Mutating a nanobody against a Marsarchaeota UPF0033 protein

How do you grip a helical surface where greasy side chains sit beside long, positively charged ones? A binder has to cover the hydrocarbon without leaving the charges stripped of water and unpartnered. That was the problem posed by this site on the UPF0033 domain-containing protein from Candidatus Marsarchaeota group 2.

Target sequence: MPYSREVGRGVAVMSQESSGGVRVVDTRGMVCPYPSFEAARAFMQASSGEVIQLITDNEESARSSIPQLLERKGVEFKLEEKQGYWVITFRKP

Starting nanobody (VHH): QVQLAESGGGLVQPGGSLRLSCSASGGTSGLISMGWYRQAPGKQRELVASILAPPPPATNYADSVKGRFTISRDNVEKRVYLEMNNLKPEDTAVYYCNADSVDGEYWGQGTQVTVSS

A model of the two together, with the target as the first chain:
């Protein structure tokens, strides 16, 4: 048994929640700029090819701060609006 | 507006060590991360190392420098350090301090590191 489970896309590791090969980072309740900090943290910690879903209920973070951060890193993302929150999905290159 | 000032570059023999320093001043309250990029002649600028500004720290390194370079930061000042050990001729480049903030990306003017006999 390694201290992490078998490594591969979509396998749970010791860090954030993993759901179907996706690292889920839930920042609901945080106000600007903290969701952006957590997006950057998740990006730094992710392995190449890992998919991150960042969840925020802060509209400025979802529509401005996090998209601009990802654009500066050259990272494509998908923004989905839900009921009362947003999900931003991106992949660590 | 964030202003960055680098220092610590120079000429060193292979196997030697250098320590780079970078300080950020101005409007640093939105600072997300600081780090170092380098550019060798004829090559594209590449990430060397980065560190998250807010605690807890998280770091990222280029594979080519892992185990040889260490990025760290001052707790109360917006200052980062790059300890470069076991330097190789391939590390020769201009090293640029970089800061990523909620309002944009900022760059220093660069400091030359030359690794040569």
């Amino acid at each position: 048994m390694p201290y992490s489970r078998e490594v591969g896309r979509g396998v749970a590791v010791m860090s954030q929640e993993s759901s179907g090969g996706v690292r889920v980072v839930d920042t609901r309740g945080m106000v600007c700029p903290y969701p952006s900090f957590e997006a950057a943290r998740a990006f730094m910690q992710a392995s190449s090819g890992e998919v991150i879903q960042l969840i925020t209920d802060n509209e400025e973070s979802a529509r401005s701060s996090i998209p601009q951060l990802l654009e500066r890193k050259g990272v494509e993302f998908k923004l989905e609006e839900k009921q009362g929150y947003w999900v931003i999905t991106f992949r660590k290159p | 507006q964030v202003q960055l000032a680098e220092s610590g570059g120079g000429l060193v023999q292979p196997g030697g060590s250098l320590r780079l320093s970078c300080s950020a001043s101005g409007g640093t309250s939105g600072l997300i991360s600081m780090g170092w990029y380098r550019q060798a002649p004829g090559k594209q600028r590449e990430l060397v190392a980065s560190i998250l500004a807010p605690p807890p720290p998280a770091t990222n390194y280029a594979d080519s420098v892992k185990g040889r370079f260490t990025i760290s930061r001052d707790n109360v000042e917006k200052r980062v350090y790059l300890e470069m050990n076991n330097l190789k001729p391939e590390d020769t480049a201009v090293y640029y301090c970089n800061a990523d903030s909620v309002d944009g990306e900022y760059w220093g003017q660069g400091t030359q590191v030359t690794v040569s006999s």

All structures and binding outcomes here were computed, and none was checked by experiment. Numbering runs sequentially along each chain, without an antibody scheme.

Initially, binder Ile32 in CDR1 and Pro54 in CDR2 rested on target Phe37, while binder Leu52 lay against target Ala40, Arg41 and Met44. The CDR2 backbone hydrogen-bonded to target Arg41, and CDR3 met target Arg72 and Lys73. Each round mutated the best binder so far, the incumbent.

Round 1 tried Pro55Lys in CDR2, where the proline's backbone hydrogen-bonded to target Arg41. With this mutation applied, predicted binding stayed about flat, and the incumbent was kept. Lysine preserved the bond, as a backbone interaction allows, and binder Glu105 picked up contact with target Arg72.

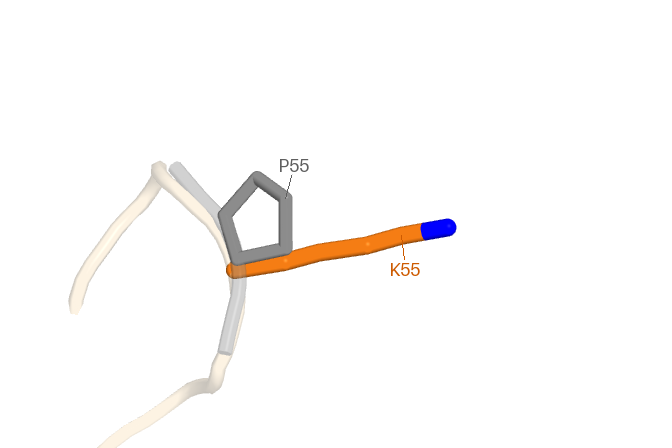
Pro55Lys, with the old side chain gray and the new one orange; target residues, blue in other close-ups, are too distant to be drawn. These views use one predicted model apiece and draw its polar contacts as dashes; the text counts only contacts that most of the models share.

Round 2 combined Pro55Gly, Pro57Lys and Ala58Asn in CDR2. Pro55 had its bond to target Arg41, Pro57 had no lasting contact, and Ala58 grazed target Met44 and Gln45. The change hurt predicted binding and was dropped. No reliable pose emerged, so contacts could not explain it, though removing two prolines may have loosened the loop.

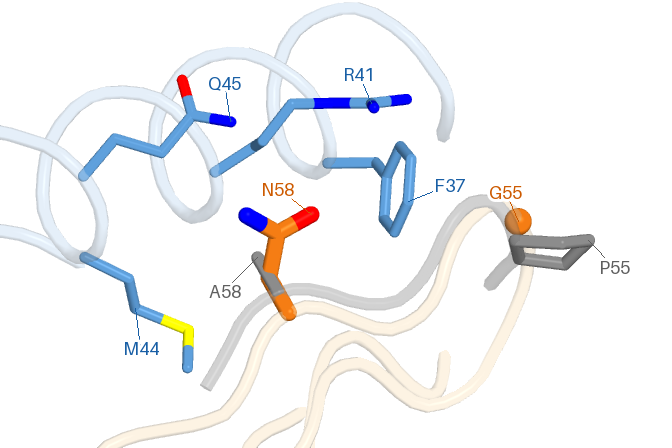
Ala58Asn and Pro55Gly, with target Phe37, Arg41, Met44 and Gln45.

Round 3 made Ala58Val, at the alanine that only brushed target Met44 and Gln45. Predicted affinity stood above the incumbent's, and Val58 was carried forward. Valine settled against both residues, and its extra nonpolar surface probably outweighed the loss of binder Pro56's packing on target Arg41 and binder Asp100's salt bridge to target Lys73.

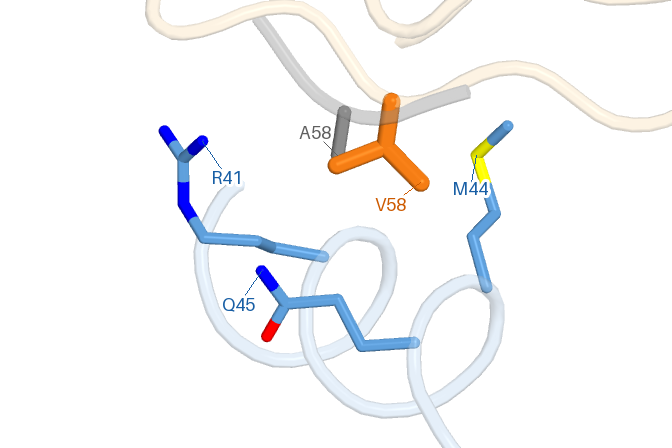
Ala58Val, with target Arg41, Met44 and Gln45.

Round 4 tested Leu52Tyr, at the CDR2 leucine lying across target Ala40, Arg41 and Met44. With tyrosine there, predicted binding fell steeply, so leucine stayed. The complex could not be modelled with confidence, leaving it only a guess that the larger, rigid ring fitted poorly.

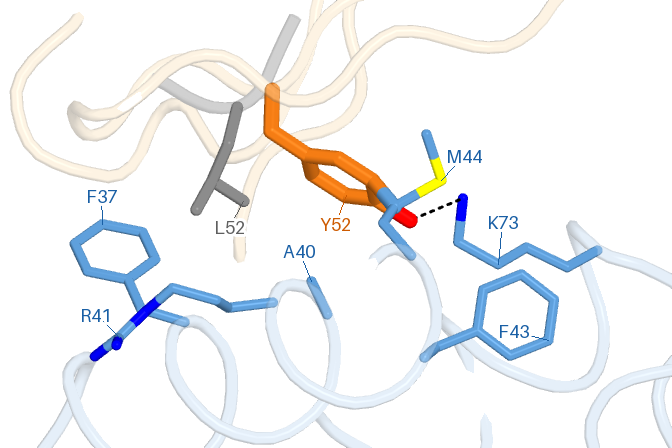
Leu52Tyr, with target residues including Phe37, Ala40, Arg41 and Met44.

Round 5 introduced Ser50Arg in CDR2, where serine scarcely reached target Met44. The change helped predicted binding and joined the incumbent. Arginine lay against that methionine, and binder framework residue Asn60 gained a hydrogen bond to its backbone. Arginine has a long hydrocarbon stem, and that reach probably mattered more than its charge on this basic surface.

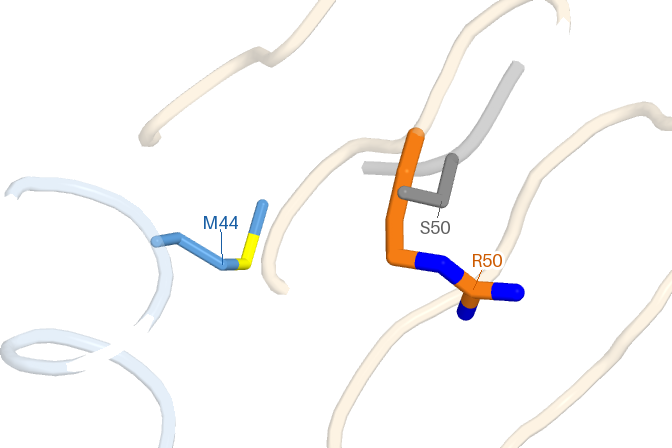
Ser50Arg, with target Met44.

Round 6 tried Gly30Ser in CDR1, at a glycine skimming target Phe37. Computed affinity was about level with the incumbent's, and glycine was retained. Serine made the same marginal contact, apparently adding little.

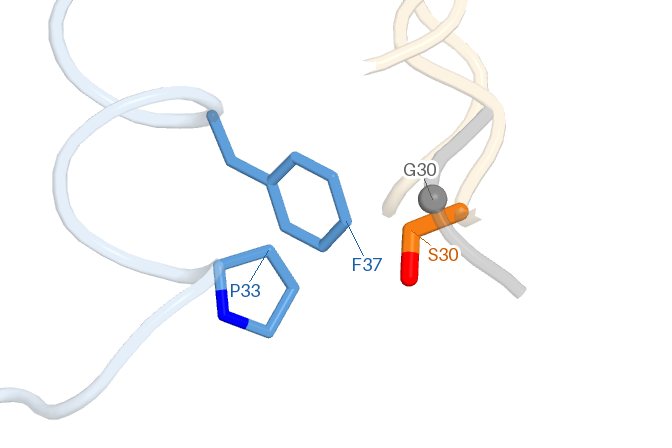
Gly30Ser, with target Pro33 and Phe37.

Round 7 made Asp103His in CDR3, where aspartate lightly touched target Arg72. Once histidine was in place, predicted binding went down, and the mutation was set aside. Histidine found no stable contact. Removing a negative charge near the arginine may have cost some attraction, even without a salt bridge.

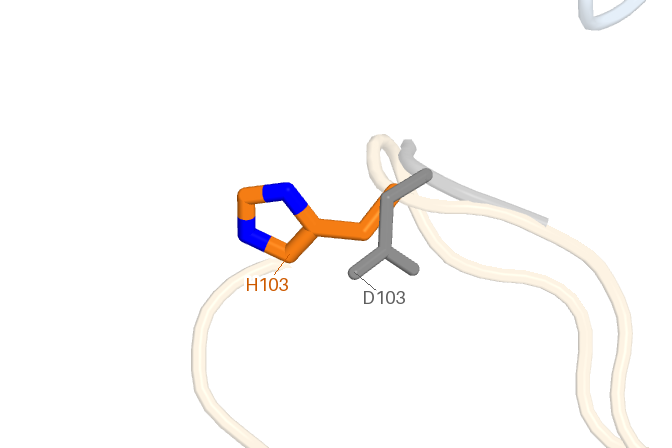
Asp103His, with no target residue near enough to be drawn.

Round 8 combined Asp100Glu, Ser101Val and Asp103His in CDR3. Asp100 was by then salt-bridged to target Arg72 and Lys73 again, Ser101's backbone bonded to that arginine, and Asp103 grazed it. The combination helped predicted binding, and all three mutations were carried forward.

Glu100 kept the salt bridges and also lay along target Arg72, Val101 kept the backbone bond, and His103 brushed target Gln68 and Arg72. Binder Val102 gained contact with target Pro33, and binder Glu105 with target Arg72. Glutamate's extra reach was a plausible contributor, but this round alone could not divide the credit.

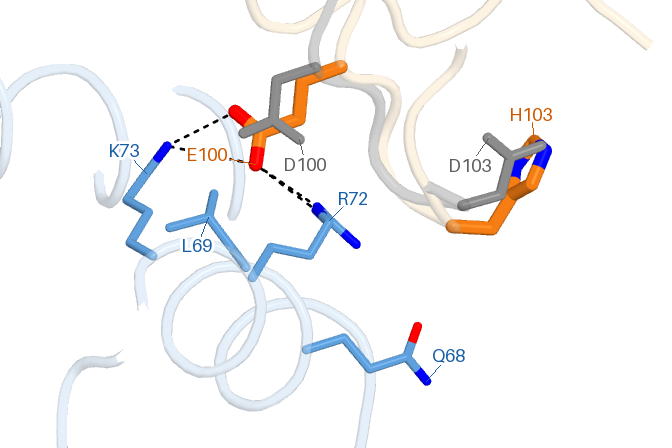
Asp100Glu and Asp103His, with target Gln68, Leu69, Arg72 and Lys73.

Round 9 brought Arg50Ser, Leu52Tyr and Ala53Ile together in CDR2. Arg50 lay on target Met44, near the like charge of target Lys73; Leu52 covered target Ala40, Arg41 and Met44; Ala53 had no regular partner. Predicted affinity landed far below that of the incumbent, which stayed.

Ser50 hardly reached the methionine, and Ile53 found no partner. Tyr52 kept leucine's contacts, added target Phe37, and hydrogen-bonded to that residue's backbone and to target Arg41. However, binder Asn60 lost its hold on target Met44, and binder Ile32 lost a contact it had acquired with target Leu69. Together the mutations may have shifted how the binder sat.

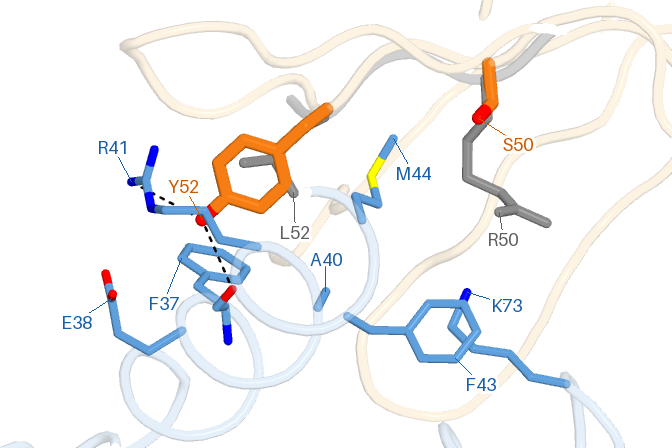
Leu52Tyr and Arg50Ser, with target residues including Phe37, Arg41, Met44 and Lys73.

Round 10 applied Leu52Tyr alone to the updated incumbent, replacing the leucine on target Ala40, Arg41 and Met44. Predicted binding dropped sharply when it went in, and it was rejected. Tyrosine again added packing and a backbone hydrogen bond at target Phe37, but binder Pro55 and Pro56 lost their bonds to target Arg41, and binder Ile32 left target Leu69. The ring seemed to win its own contacts at the expense of others.

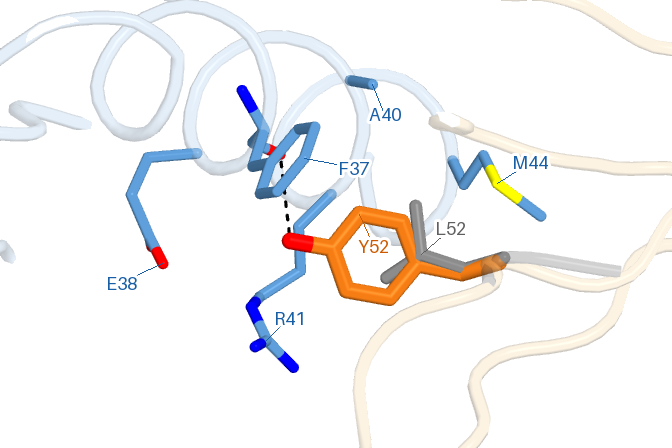
Leu52Tyr, with target Phe37, Glu38, Ala40, Arg41 and Met44.

Round 11 tested Glu100Asp, shortening the CDR3 residue that lay along target Arg72 and paired with it and target Lys73. The change hurt predicted binding badly, so glutamate remained. Aspartate kept only the bridge to the arginine, and binder Ile32 lost target Leu69. With charge unchanged, this isolated one methylene group, which in this version of the loop probably supplied the reach to engage both basic residues.

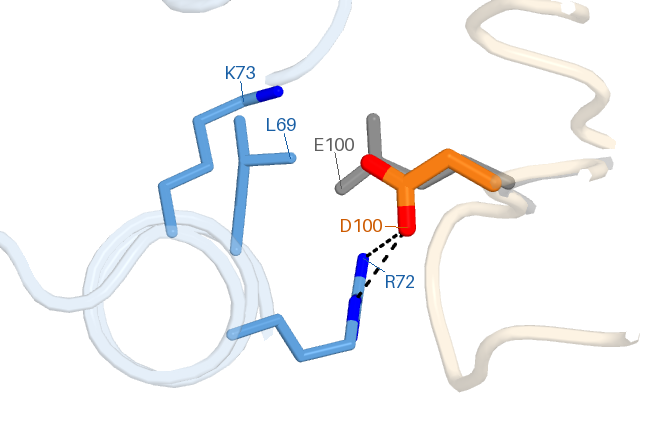
Glu100Asp, with target Leu69, Arg72 and Lys73.

Round 12 returned to Gly30Ser, with the glycine still at the fringe of target Phe37. Predicted affinity stood roughly level with the incumbent's, and nothing was adopted. Serine again only skimmed the ring, suggesting a peripheral position.

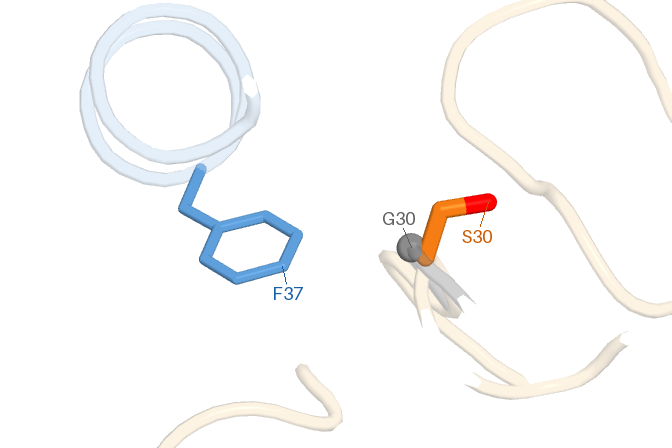
Gly30Ser, with target Phe37.

Round 13 made Pro54Leu, at the CDR2 proline resting on target Phe37. With leucine substituted, predicted binding declined, and proline was kept. Leucine still touched the ring. Binder Ile32 traded target Leu69 for target Ser36, binder Glu100 reached target Leu69, and binder Val102 reached target Cys32, while binder Pro55 lost its bond to target Arg41. Proline restricts the backbone, so it may have held a loop shape worth more than the new contacts.

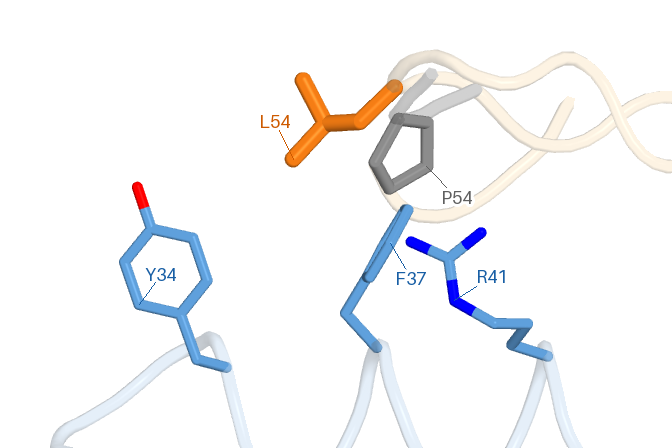
Pro54Leu, with target Tyr34, Phe37 and Arg41.

Round 14 revisited Pro55Lys, where the backbone still bonded to target Arg41. This time the change hurt predicted binding, and it was discarded. The bond survived, but binder Ile32 came off target Leu69 and binder Val102 off target Pro33. Neither contact belonged to the starting interface, which might explain why the same mutation had been tolerated there.

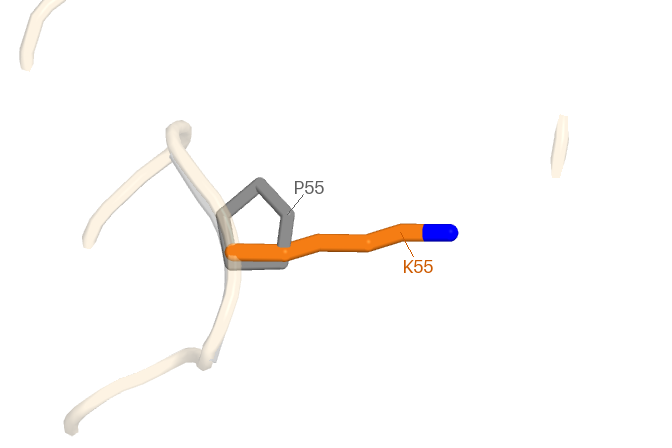
Pro55Lys, with no target residue close enough to appear.

Round 15 tried Val102Asn in CDR3, where valine sat against target Pro33. Computed affinity fell below the incumbent's, so valine stayed. Asparagine kept that contact and added a hydrogen bond to target Ser36. An amide must shed water to enter an interface, and the new bond probably did not repay that cost.

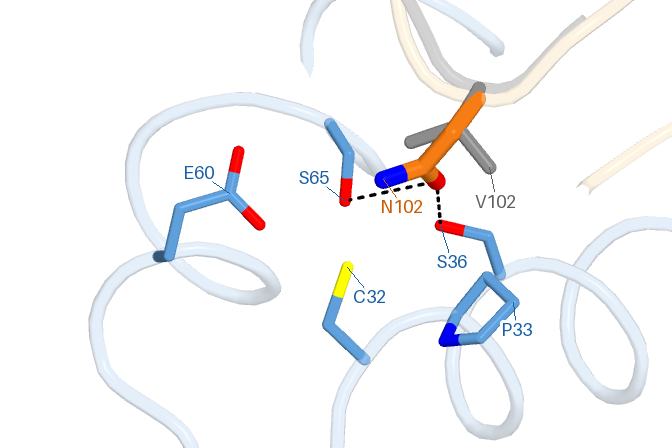
Val102Asn, with target residues including Cys32, Pro33 and Ser36.

Round 16 combined Arg50Ser, Leu52Tyr and Pro55Lys, replacing CDR2 residues that between them covered target Ala40, Arg41 and Met44 and hydrogen-bonded to that arginine. With all three applied, predicted binding plunged, and the incumbent held. Ser50 grazed target Met44, Tyr52 gained packing and a backbone bond at target Phe37 but left target Ala40, and Lys55 had no steady contact. Binder Ile32, Pro56 and Asn60 also lost interactions. Tyrosine alone could have accounted for a large drop, though the others may have contributed.

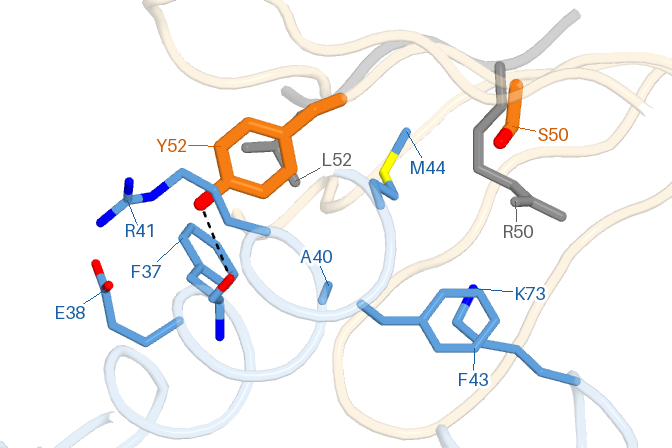
Leu52Tyr and Arg50Ser, with target residues including Phe37, Ala40, Arg41 and Met44.

Round 17 tested Leu52Asp, at the leucine spanning target Ala40, Arg41 and Met44. The change severely hurt predicted binding and was dropped. Aspartate salt-bridged the arginine and still touched the methionine, and binder Pro54, Val58 and Val102 gained interactions with target arginines. Yet the contact with target Ala40 vanished, binder Arg50 left target Met44, and binder Ile32 left target Leu69. An ion pair was apparently a poor substitute for nonpolar cover.

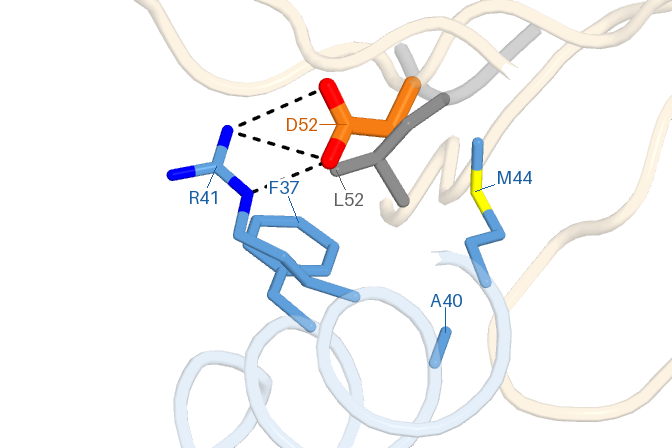
Leu52Asp, with target Phe37, Ala40, Arg41 and Met44.

Round 18 made Pro56Arg in CDR2, where the proline's backbone bonded to target Arg41. Predicted affinity stood far below the incumbent's, and proline remained. The new arginine sat close to target Arg41, the backbone bonds from binder positions 55 and 56 disappeared, and binder Pro54 and Ile32 lost target Phe37 and Leu69, respectively. Charge repulsion and a looser loop were both likely causes.

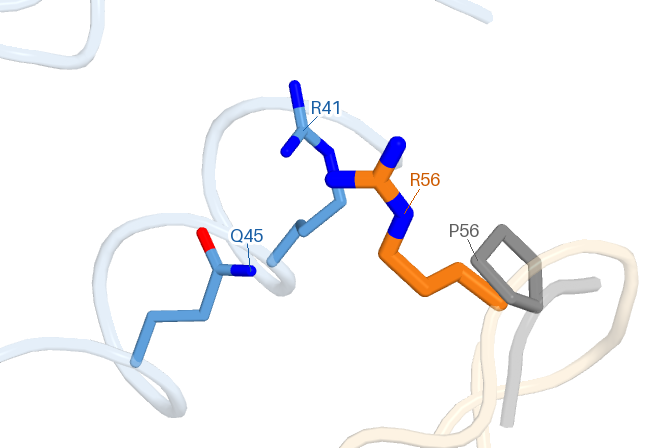
Pro56Arg, with target Arg41 and Gln45.

The best design overall came from round 8 and carried Ser50Arg, Ala58Val, Asp100Glu, Ser101Val and Asp103His. It had a confidently modelled interface and was predicted to bind far better than the start.

Final sequence: QVQLAESGGGLVQPGGSLRLSCSASGGTSGLISMGWYRQAPGKQRELVARILAPPPPVTNYADSVKGRFTISRDNVEKRVYLEMNNLKPEDTAVYYCNAEVVHGEYWGQGTQVTVSS

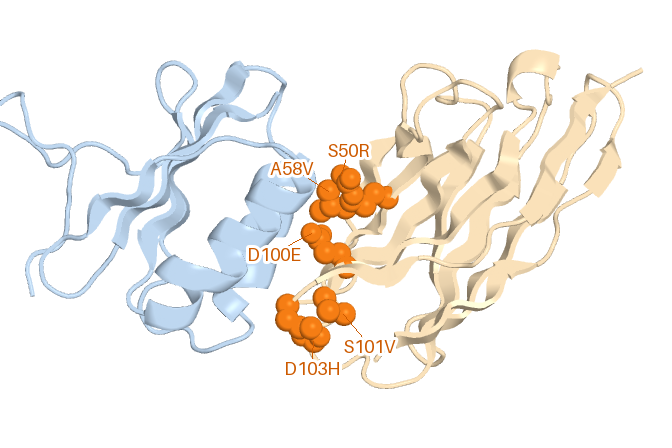
The whole final complex, with the target pale blue, the binder pale orange and side chains that differ from the start as orange spheres.

For this target, the predictions favored nonpolar cover around its Met44: leucine at binder position 52, valine at 58 and the long arginine at 50, supported by binder Asn60. Target Arg41 was best met by the backbone of the binder's Pro54 to Pro56 stretch, while binder Ile32 spanned target Phe37 and Leu69, the latter contact vanishing in many poorer designs. In CDR3, they favored glutamate at 100 to reach target Arg72 and Lys73, and nonpolar valine at 102 against target Pro33. Binder Val101 and His103 were never shown to help individually.

The predictions argued against tyrosine or aspartate at binder position 52, a shorter acid at 100, an amide at 102, and replacing prolines 54 to 56, especially with arginine at 56. They tended to favor filling out existing contacts over adding polar bonds that disturbed the surrounding fit.